A nanobody against a (2Fe-2S)-binding protein: reading the interface one mutant at a time

The target is a (2Fe-2S)-binding protein from Sphingobacteriales bacterium UPWRP_1, and the chain used here may be just one domain of it. Proteins of this kind hold an iron-sulfur cluster, commonly for electron transfer.

Target sequence: MDYNWVKIAGSLPEGKELIARNTVAQLLVQGKRLYLANFDGGYYAGDARCPHAGGAMDKGWLNEKGQIVCPLHRFCFNLETGQNTDGEGFSVQTYPIRQLPDGFYIGFPVRKWWFW

The binder is a nanobody, a single antibody domain that meets its target mostly through three loops, CDR1 to CDR3. Residues are numbered sequentially along each chain, not by an antibody scheme.

Starting binder sequence: QVQLQESGGGLVAAGGSLRLSCAASGNIFSSYTMGWYRQAPGKERELVASITSGGSTYYADSVKGRFTISRDNAKNTVYLAMASLKPEDTAVYYCAAGSSYVDENVLIINAVPDYWGQGTQVTVSS

Co-folded model of the target and the binder:
Amino acid sequence: MDYNWVKIAGSLPEGKELIARNTVAQLLVQGKRLYLANFDGGYYAGDARCPHAGGAMDKGWLNEKGQIVCPLHRFCFNLETGQNTDGEGFSVQTYPIRQLPDGFYIGFPVRKWWFW
Amino acid sequence: QVQLQESGGGLVAAGGSLRLSCAASGNIFSSYTMGWYRQAPGKERELVASITSGGSTYYADSVKGRFTISRDNAKNTVYLAMASLKPEDTAVYYCAAGSSYVDENVLIINAVPDYWGQGTQVTVSS
Repeated sequence: MDYNWVKIAGSLPEGKELIARNTVAQLLVQGKRLYLANFDGGYYAGDARCPHAGGAMDKGWLNEKGQIVCPLHRFCFNLETGQNTDGEGFSVQTYPIRQLPDGFYIGFPVRKWWFW
Repeated sequence: QVQLQESGGGLVAAGGSLRLSCAASGNIFSSYTMGWYRQAPGKERELVASITSGGSTYYADSVKGRFTISRDNAKNTVYLAMASLKPEDTAVYYCAAGSSYVDENVLIINAVPDYWGQGTQVTVSS
């Protein structure tokens, strides 16, 4: 999968974290609303709009299994795949986060257009 | 060493206005997201407003339309203009700087600040 990588933060001082462990924060990138999650030091991102009823995933939280919980109806989603874990067939789009020596980057899938 | 120094706090009547300033030492100001937090007695510290290096802003719902955050990168200073003040705005206000590095179109709300100021008291009388 090819990605357009966008820098979202610079490097951190030693021992610091971009957001607190086991929390969810709002991330705004080029007009796109996203959640940013820190689960045990791993960083995960996805669309802020919950696919069930439009709840604000970026105002949700992480449960003990490391799944993101939408605050509206408490549906849970896998952080890596975006798949609902409650047995429903919907999912949220996720985006990779990379931590490089100069900072943090989010990857958006490359979109090909015949006319562009 | 990076230091943040707030000023402009004080006692003001309800409906009044204040302008807080935060002077930053060192070279981090132009690279960091700056924010204002507040902590009322017996409550947790909360984010009031933030501004990215590129000028994009965030405001807590409780202050939208009344508070304005701005920055002057040439002076390494961030400001919080507070209008229509309410007794509920009474708190110690802290300036903070975070590692959120940005062009104007990226913001992380609740990013962990790396540096904090000493705080300045704002008291709004009824």

The site is a mostly apolar face of the target. Its strands supply Ile8, Ala9, Leu27, Leu28, Val29 and Leu36, with Lys7 alongside, and nearby loops add Gly10, Pro13, Leu18, Ile19 and Ala20. In the starting model, CDR3 does the work. Backbone hydrogen bonds link binder Ser99, Asn105, Leu107, Ile109 and Val112 to target Gly10, Gln30, Leu28, Gln26 and Leu18. Binder Val106, Ile108 and Val112 add apolar packing.

Structures and effects alike are computed, not measured: each effect is read from the score that a structure prediction model gives the interface. Every mutant is built on the reference, meaning the best design so far, and replaces it only if it is predicted to do better.

Q: Give me a call on Gly98→Asp, at the start of CDR3: keep, cut, or indifferent?
A: Keep; predicted binding improves by a wide margin, and Asp98 enters the reference. Neither Gly98 nor Asp98 holds a steady target contact. Elsewhere, binder Asp61 gains a salt bridge to target Lys59 and Val102 packs against Lys7 and Ile8, while Ser99 loses its backbone bond to Gly10. Added negative charge may suit a surface that carries lysines, though the contacts don't prove it.

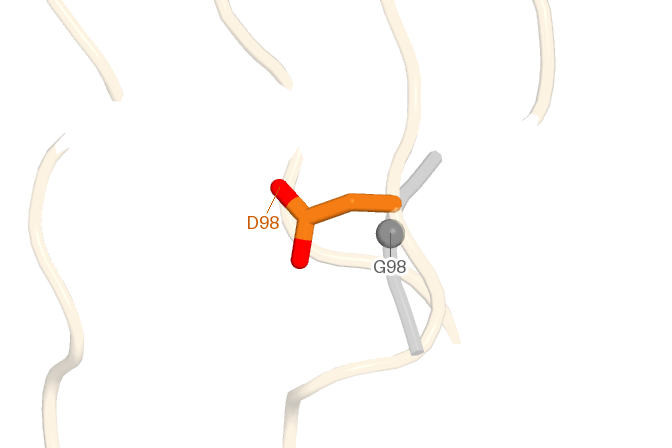
Close-up of Gly98→Asp, with the old side chain gray, the new one orange and the target blue; no target residue is close enough to be drawn. Throughout, dashed lines are the polar contacts of just the one model drawn; the text follows the consensus of the predictions, so the two can differ.

Q: Does binding survive Phe29→Ser in CDR1 plus Asp103→Leu in CDR3 intact?
A: No, it is predicted to weaken badly, so the reference keeps Phe29 and Asp103. Position 29 has no steady target contact either way. Leu103 does gain packing on Lys7, where Asp103 had nothing, but neighboring Val102 lets go of Lys7, Ile8 and Ala9. That exchange may be a net loss of apolar contact. The pair doesn't show which mutation is to blame.

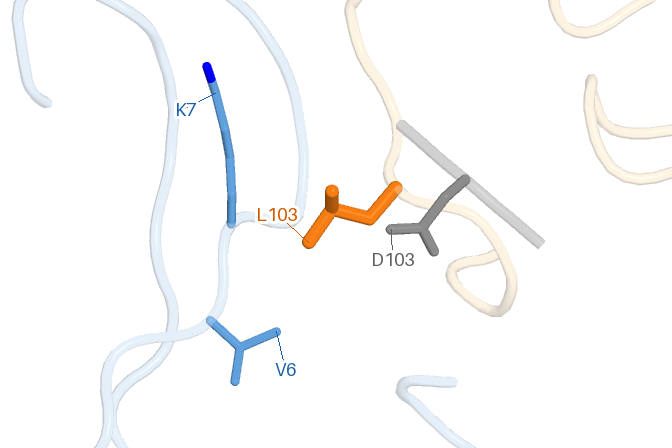
Close-up of Asp103→Leu beside target Val6 and Lys7.

Q: So if I introduce Tyr101→Leu, Asp103→Leu and Leu107→Met, all in CDR3, does binding go down?
A: No, it is predicted to go up by a wide margin, and all three mutations join the reference. Leu103 now packs on Lys7, Ile8 and Ala9, taking over ground that Val102 gives up. Leu101 lightly touches Ile8, Ala9 and Leu18, and Met107 keeps both the backbone bond and the packing at Leu28. An apolar side chain at 103 plausibly suits Ile8 and Ala9 better than a charged one. Still, the same Asp103→Leu sat in the previous, losing mutant, so its company matters, and no single mutation earns the credit.

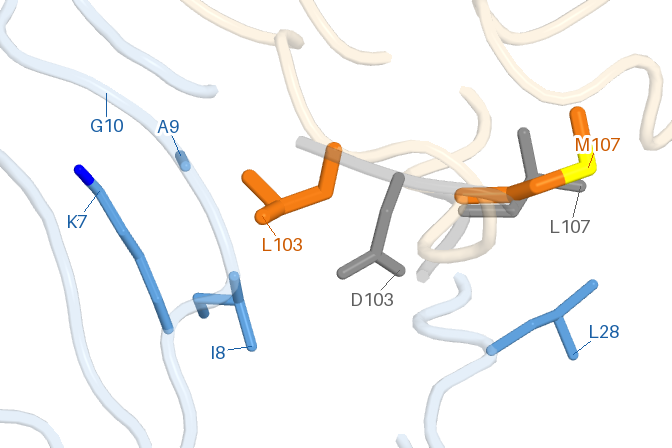
Close-up of Asp103→Leu and Leu107→Met, with target Lys7, Ile8, Ala9, Gly10 and Leu28.

Q: Give me a call on Ala111→Ile, late in CDR3: keep, cut, or indifferent?
A: Cut; predicted binding worsens sharply. Both side chains only graze target Leu18 and Ile19. The mutant even picks up contacts elsewhere, between binder Asn105 and Gln30 and between binder Asp114 and Lys16, yet these don't rescue it. The likeliest reason is size: isoleucine is much bulkier than alanine and may not fit here.

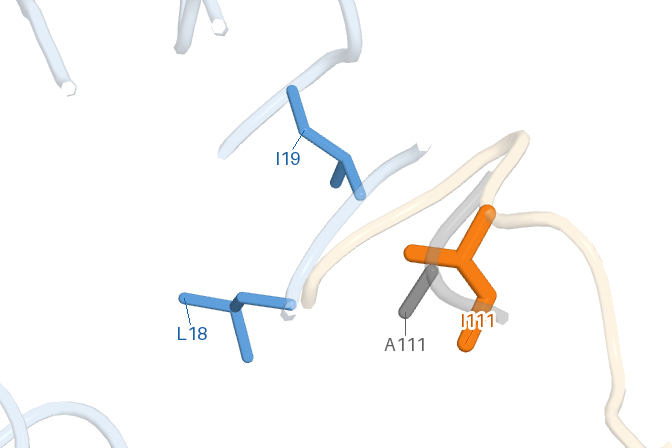
Close-up of Ala111→Ile beside target Leu18 and Ile19.

Q: Does binding survive Ser31→Asp, in CDR1, intact?
A: Yes, intact: predicted binding is about the same. The reference keeps Ser31, since a tie doesn't replace it. Neither serine nor aspartate reaches the target steadily, and no other contact changes. With nothing nearby to meet, the new charge probably has little to act on.

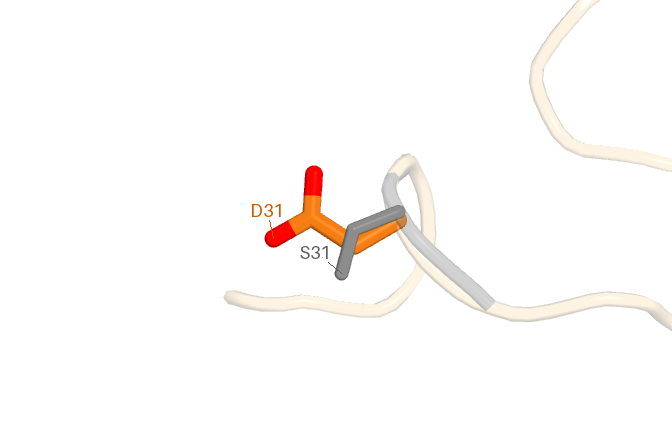
Close-up of Ser31→Asp, with no target residue close enough to be drawn.

Q: So if I introduce Met107→Val, in the middle of CDR3, does binding go down?
A: Yes, it is predicted to drop a long way, and Met107 stays. Valine keeps the backbone bond to target Leu28 and still packs there, but Val106 loses its packing on Val29. Valine is shorter than methionine and branches right beside the backbone, which may make it a poorer match for Leu28.

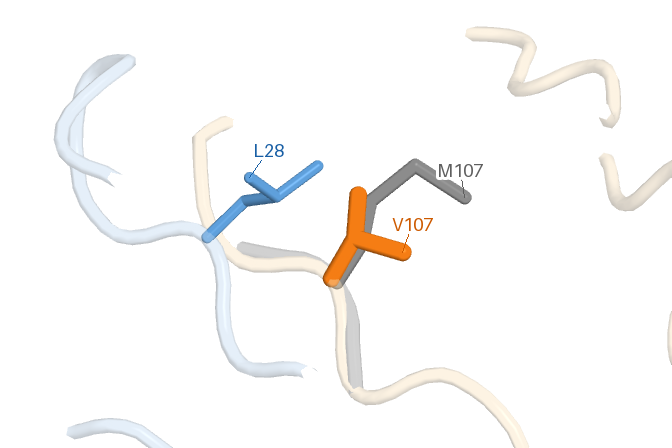
Close-up of Met107→Val beside target Leu28.

Q: Give me a call on Asp114→Glu, at the end of CDR3: keep, cut, or indifferent?
A: Cut; predicted binding worsens sharply. The charge is unchanged, and glutamate touches more than aspartate did, packing on target Pro13 as well as Lys16. The contacts therefore don't explain the loss. The one plain difference is length, so the longer side chain may simply sit less well.

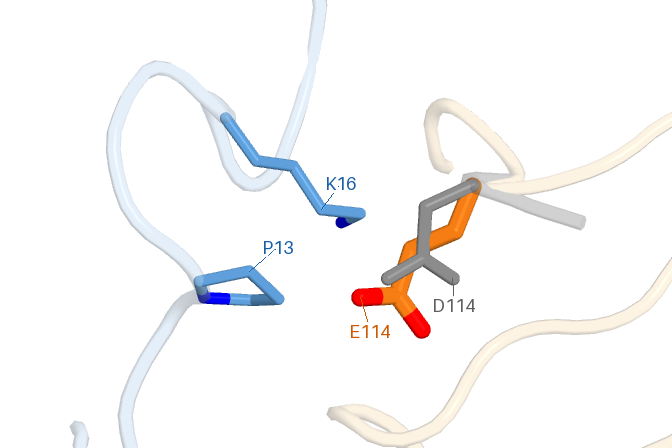
Close-up of Asp114→Glu beside target Pro13 and Lys16.

Q: Does binding survive Ser100→Gln, Val106→Phe and Val112→Phe, all in CDR3, intact?
A: No, it is predicted to weaken badly. In the reference, Ser100 hydrogen-bonds to target Gly10 and Lys16, Val106 packs on Ile8 and Val29, and Val112 pairs with Leu18 while packing on Ile19 and Ala20. The model can't settle on a placement for any of the three replacements. All are larger than what they replace, so crowding is a fair guess, but the blame can't be divided.

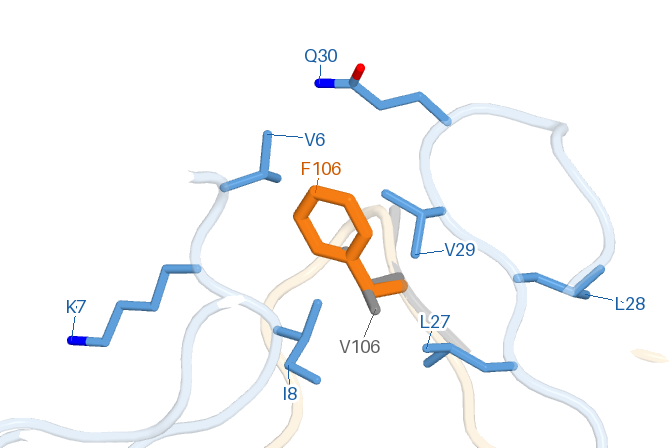
Close-up of Val106→Phe, with target residues including Ile8, Leu28 and Val29.

Q: So if I introduce Leu101→Val, in CDR3, does binding go down?
A: Yes, it is predicted to drop a long way. Leu101 lightly touches target Ile8, Ala9 and Leu18; valine still reaches the first two but misses Leu18. Asn105 gains contact with Gln30, and Asp114 gains a salt bridge to Lys16, without making up the difference. Valine's smaller side chain may leave a gap.

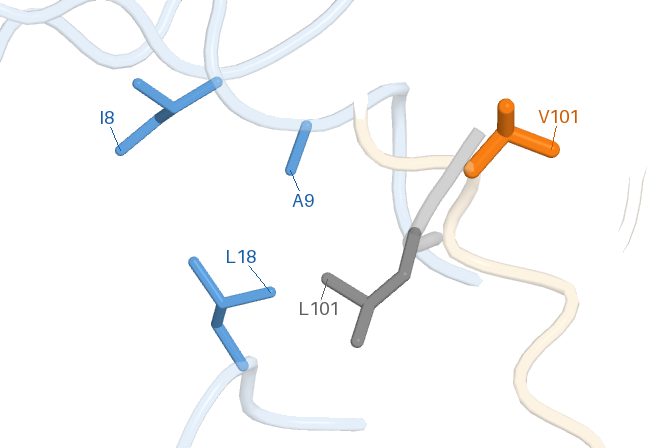
Close-up of Leu101→Val beside target Ile8, Ala9 and Leu18.

Q: Give me a call on Ala111→Val with Val112→Glu, side by side in CDR3: keep, cut, or indifferent?
A: Cut; predicted binding worsens sharply. Ala111 merely brushes Leu18 and Ile19, whereas Val112 packs on Ile19 and Ala20 and bonds through its backbone to Lys16 and Leu18. Neither new residue gets a trustworthy position in the model. A charged glutamate is an unlikely replacement for valine against apolar neighbors, though the bulkier Val111 may share the blame.

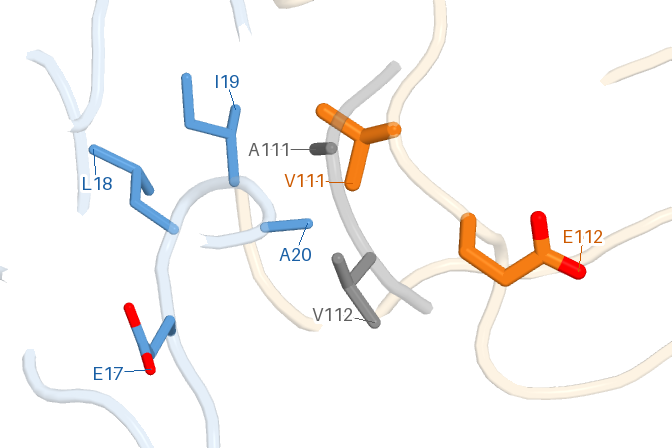
Close-up of Ala111→Val and Val112→Glu, with target Glu17, Leu18, Ile19 and Ala20.

Q: Does binding survive Phe29→Ser with Ser31→Asp, both in CDR1, intact?
A: Yes, and it is predicted to improve plainly, so Ser29 and Asp31 enter the reference. None of the old or new side chains steadily touches the target, and no other contact changes, so the contacts offer no reason. Ser31→Asp alone was flat, which suggests that the gain needs Phe29→Ser, either by itself or in this pairing. Phe29→Ser has not been tried alone.

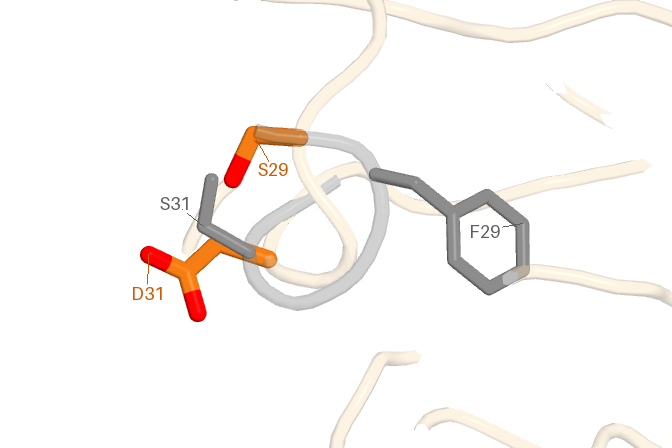
Close-up of Phe29→Ser and Ser31→Asp, with no target residue close enough to be drawn.

Q: So if I introduce Asp31→Ser in CDR1, with Leu103→Asp and Met107→Ile in CDR3, does binding go down?
A: Yes, it is predicted to drop a long way. Position 31 touches nothing steadily before or after. Ile107 keeps its bond and packing at target Leu28, but Asp103 loses the packing that Leu103 had on Lys7 and Ile8. A charged side chain is a poor partner for Ile8, which may be part of the story; the three mutations can't be separated.

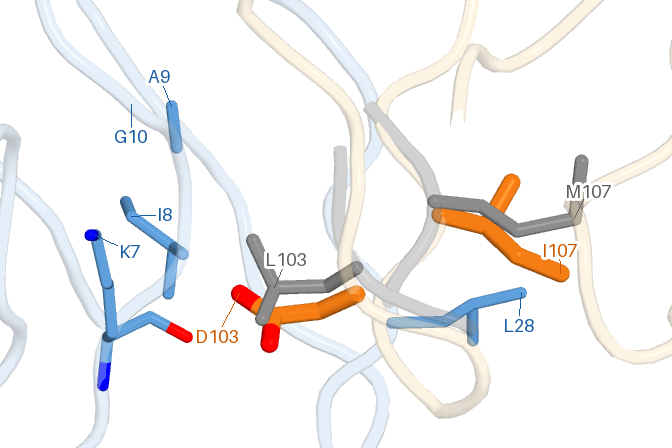
Close-up of Leu103→Asp and Met107→Ile, with target Lys7, Ile8, Ala9, Gly10 and Leu28.

Q: Give me a call on Leu101→Pro, in CDR3: keep, cut, or indifferent?
A: Cut; predicted binding worsens sharply. Leu101 makes only light contact with target Ala9 and Leu18, and the model places Pro101 without conviction. Proline restricts the backbone, so it may prevent the loop from taking the shape it needs.

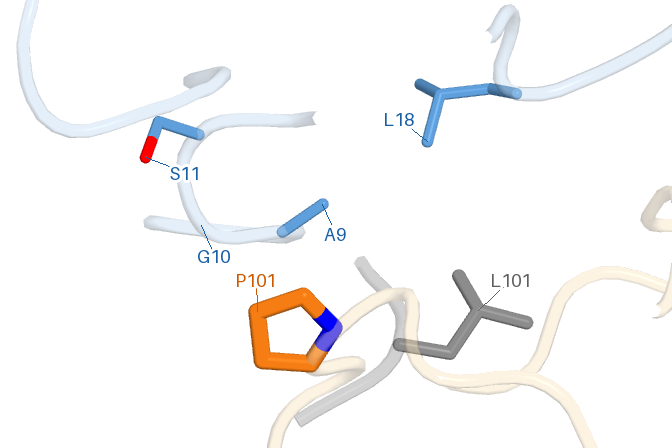
Close-up of Leu101→Pro beside target Ala9, Gly10, Ser11 and Leu18.

Q: Does binding survive Ser100→Leu with Leu101→Gln, neighbors in CDR3, intact?
A: No, it is predicted to weaken badly. Leu100 keeps the backbone bond to target Gly10 and packs on Leu12, Lys16 and Leu18, but the hydrogen bond from Ser100 to Lys16 is gone. Gln101 has no steady contact. Farther along, Val112 loses its bond to Leu18 and its packing on Ile19 and Ala20. The larger Leu100 may shift the loop, though polar Gln101 could contribute too.

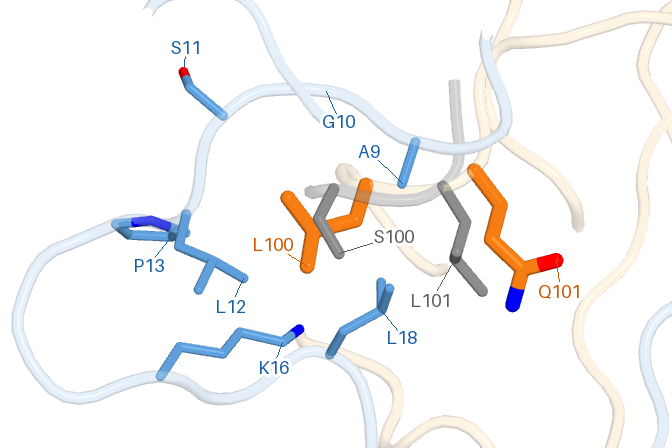
Close-up of Ser100→Leu and Leu101→Gln, with target residues including Gly10, Leu12, Lys16 and Leu18.

Q: So if I introduce Leu103→Tyr, in CDR3, does binding go down?
A: Yes, it is predicted to drop a long way, even though Tyr103 makes more contacts of its own. It packs on target Lys7, Ile8 and Ala9 and hydrogen-bonds to Lys7, where Leu103 packs only on Lys7 and Ile8. The cost appears elsewhere: Ser100 loses its bond to Lys16, and Val112 its packing on Ala20. The bulky ring may disturb the rest of the loop.

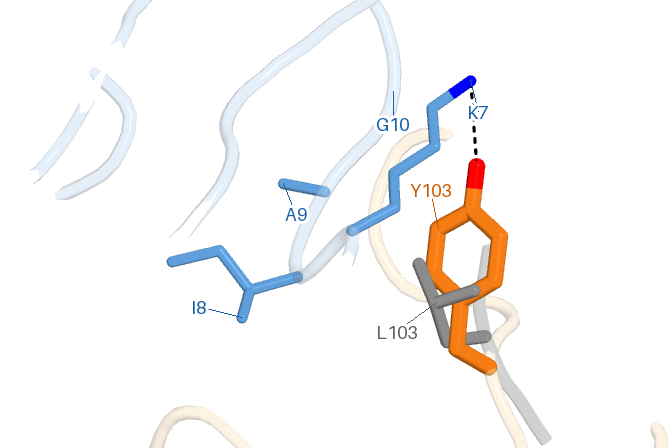
Close-up of Leu103→Tyr beside target Lys7, Ile8, Ala9 and Gly10.

Q: Give me a call on Ser99→Asp, Leu101→Arg and Val112→Glu, all in CDR3: keep, cut, or indifferent?
A: Cut; predicted binding worsens sharply. Asp99 lightly touches target Leu12, Pro13 and Lys16, and Arg101 bonds to Gly10 through its backbone and packs on Pro13. Against that, Ser100 loses its bonds to Gly10 and Lys16, and Glu112 keeps none of Val112's contacts. Charge at 112 probably suits Ile19 and Ala20 badly, but three mutations share this result.

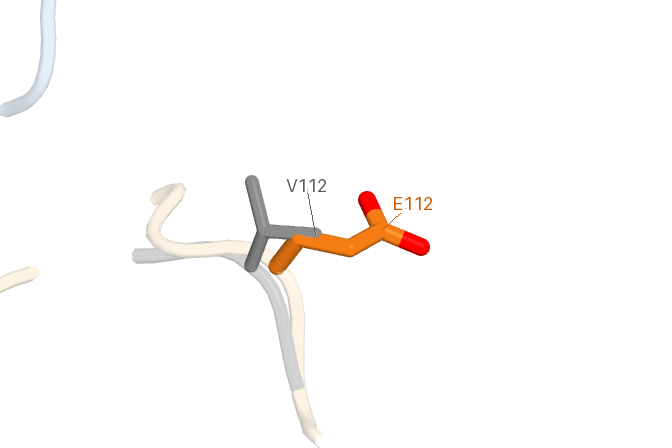
Close-up of Val112→Glu, with the old binder laid onto the new pose and no target residue close enough to be drawn.

Q: Does binding survive Ser100→Phe with Leu103→Ile, both in CDR3, intact?
A: No, it is predicted to weaken badly. Ile103 packs on target Lys7 and Ile8 just as Leu103 did. Phe100 keeps the backbone bond to Gly10 and packs on Leu12 and Lys16, but the hydrogen bond from Ser100 to Lys16 disappears, as does Asp98's salt bridge to that lysine. Val112 also lets go of Leu18 and Ile19. Phenylalanine's bulk may be the trouble, though the pair leaves this open.

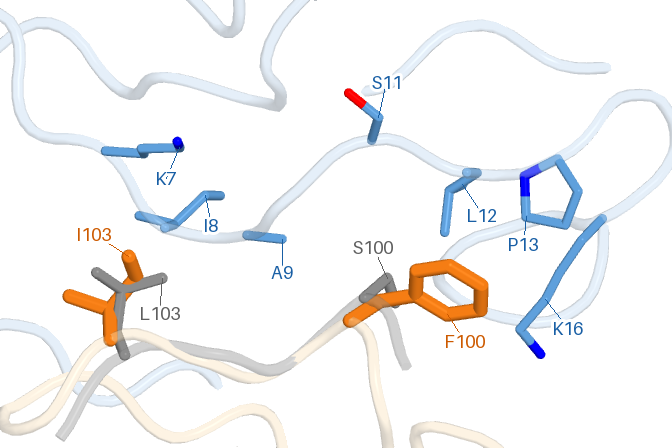
Close-up of Ser100→Phe and Leu103→Ile, with target residues including Lys7, Ile8, Leu12 and Lys16.

Q: So if I introduce Asp98→Leu, Ser99→Pro and Ile109→Phe, all in CDR3, does binding go down?
A: Yes, it is predicted to drop a long way. Leu98 cannot form the salt bridge that Asp98 makes with target Lys16, a likely part of the loss. Pro99 gains packing on Leu12 and Leu18, and Phe109 keeps its bond and packing at Gln26. Meanwhile, Ser100 loses Lys16, Leu103 loses Ile8 and Met107 loses its packing on Leu28. No one mutation can be singled out.

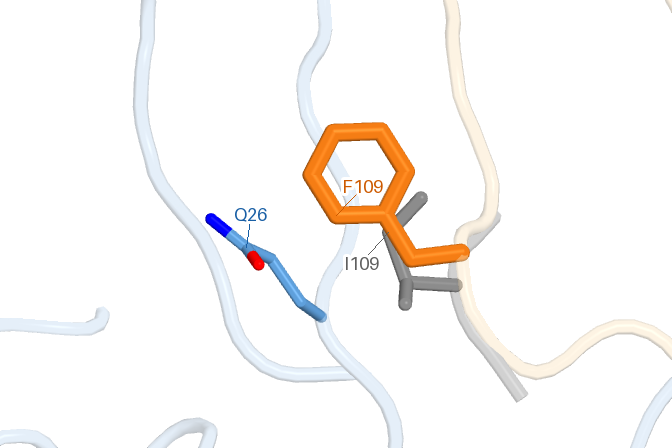
Close-up of Ile109→Phe beside target Gln26.

The best design overall is therefore the reference set by the Phe29→Ser and Ser31→Asp mutant. It also carries Gly98→Asp, Tyr101→Leu, Asp103→Leu and Leu107→Met, and is predicted to bind far better than the starting binder.

Final binder sequence: QVQLQESGGGLVAAGGSLRLSCAASGNISSDYTMGWYRQAPGKERELVASITSGGSTYYADSVKGRFTISRDNAKNTVYLAMASLKPEDTAVYYCAADSSLVLENVMIINAVPDYWGQGTQVTVSS

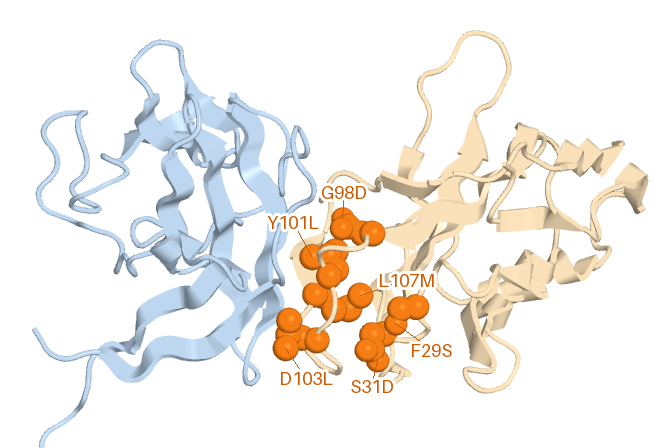
The whole final complex, with the target pale blue, the binder pale orange and the side chains that differ from the start shown as orange spheres.

What does this target want from a binder? The predictions favor a CDR3 that lies along the target, with backbone bonds from binder 100, 107, 109 and 112 to Gly10, Leu28, Gln26 and Leu18. Between those anchors they favor apolar side chains of the right size: leucine at 101 and 103, valine at 106 and 112, methionine at 107. At 101, valine and proline each lose on their own; at 103, so does tyrosine.

Near Lys16, the predictions favor aspartate at 98 and 114 and small, polar serine at 100. Glycine at 98 and glutamate at 114 each score worse in single swaps, while the case against larger residues at 100 rests on combined mutations. Position 111 seems to want to stay small, as isoleucine alone is costly there. Glutamate at 112 looks unwise, but it was only tried in company. In CDR1, serine at 29 with aspartate at 31 is favored for reasons the contacts don't reveal.

Finally, more contacts do not guarantee a better prediction. Several losing mutants gain a bond between binder Asn105 and target Gln30, or a salt bridge from Asp114 to Lys16. What the predictions reward is a loop that keeps its whole set of contacts together.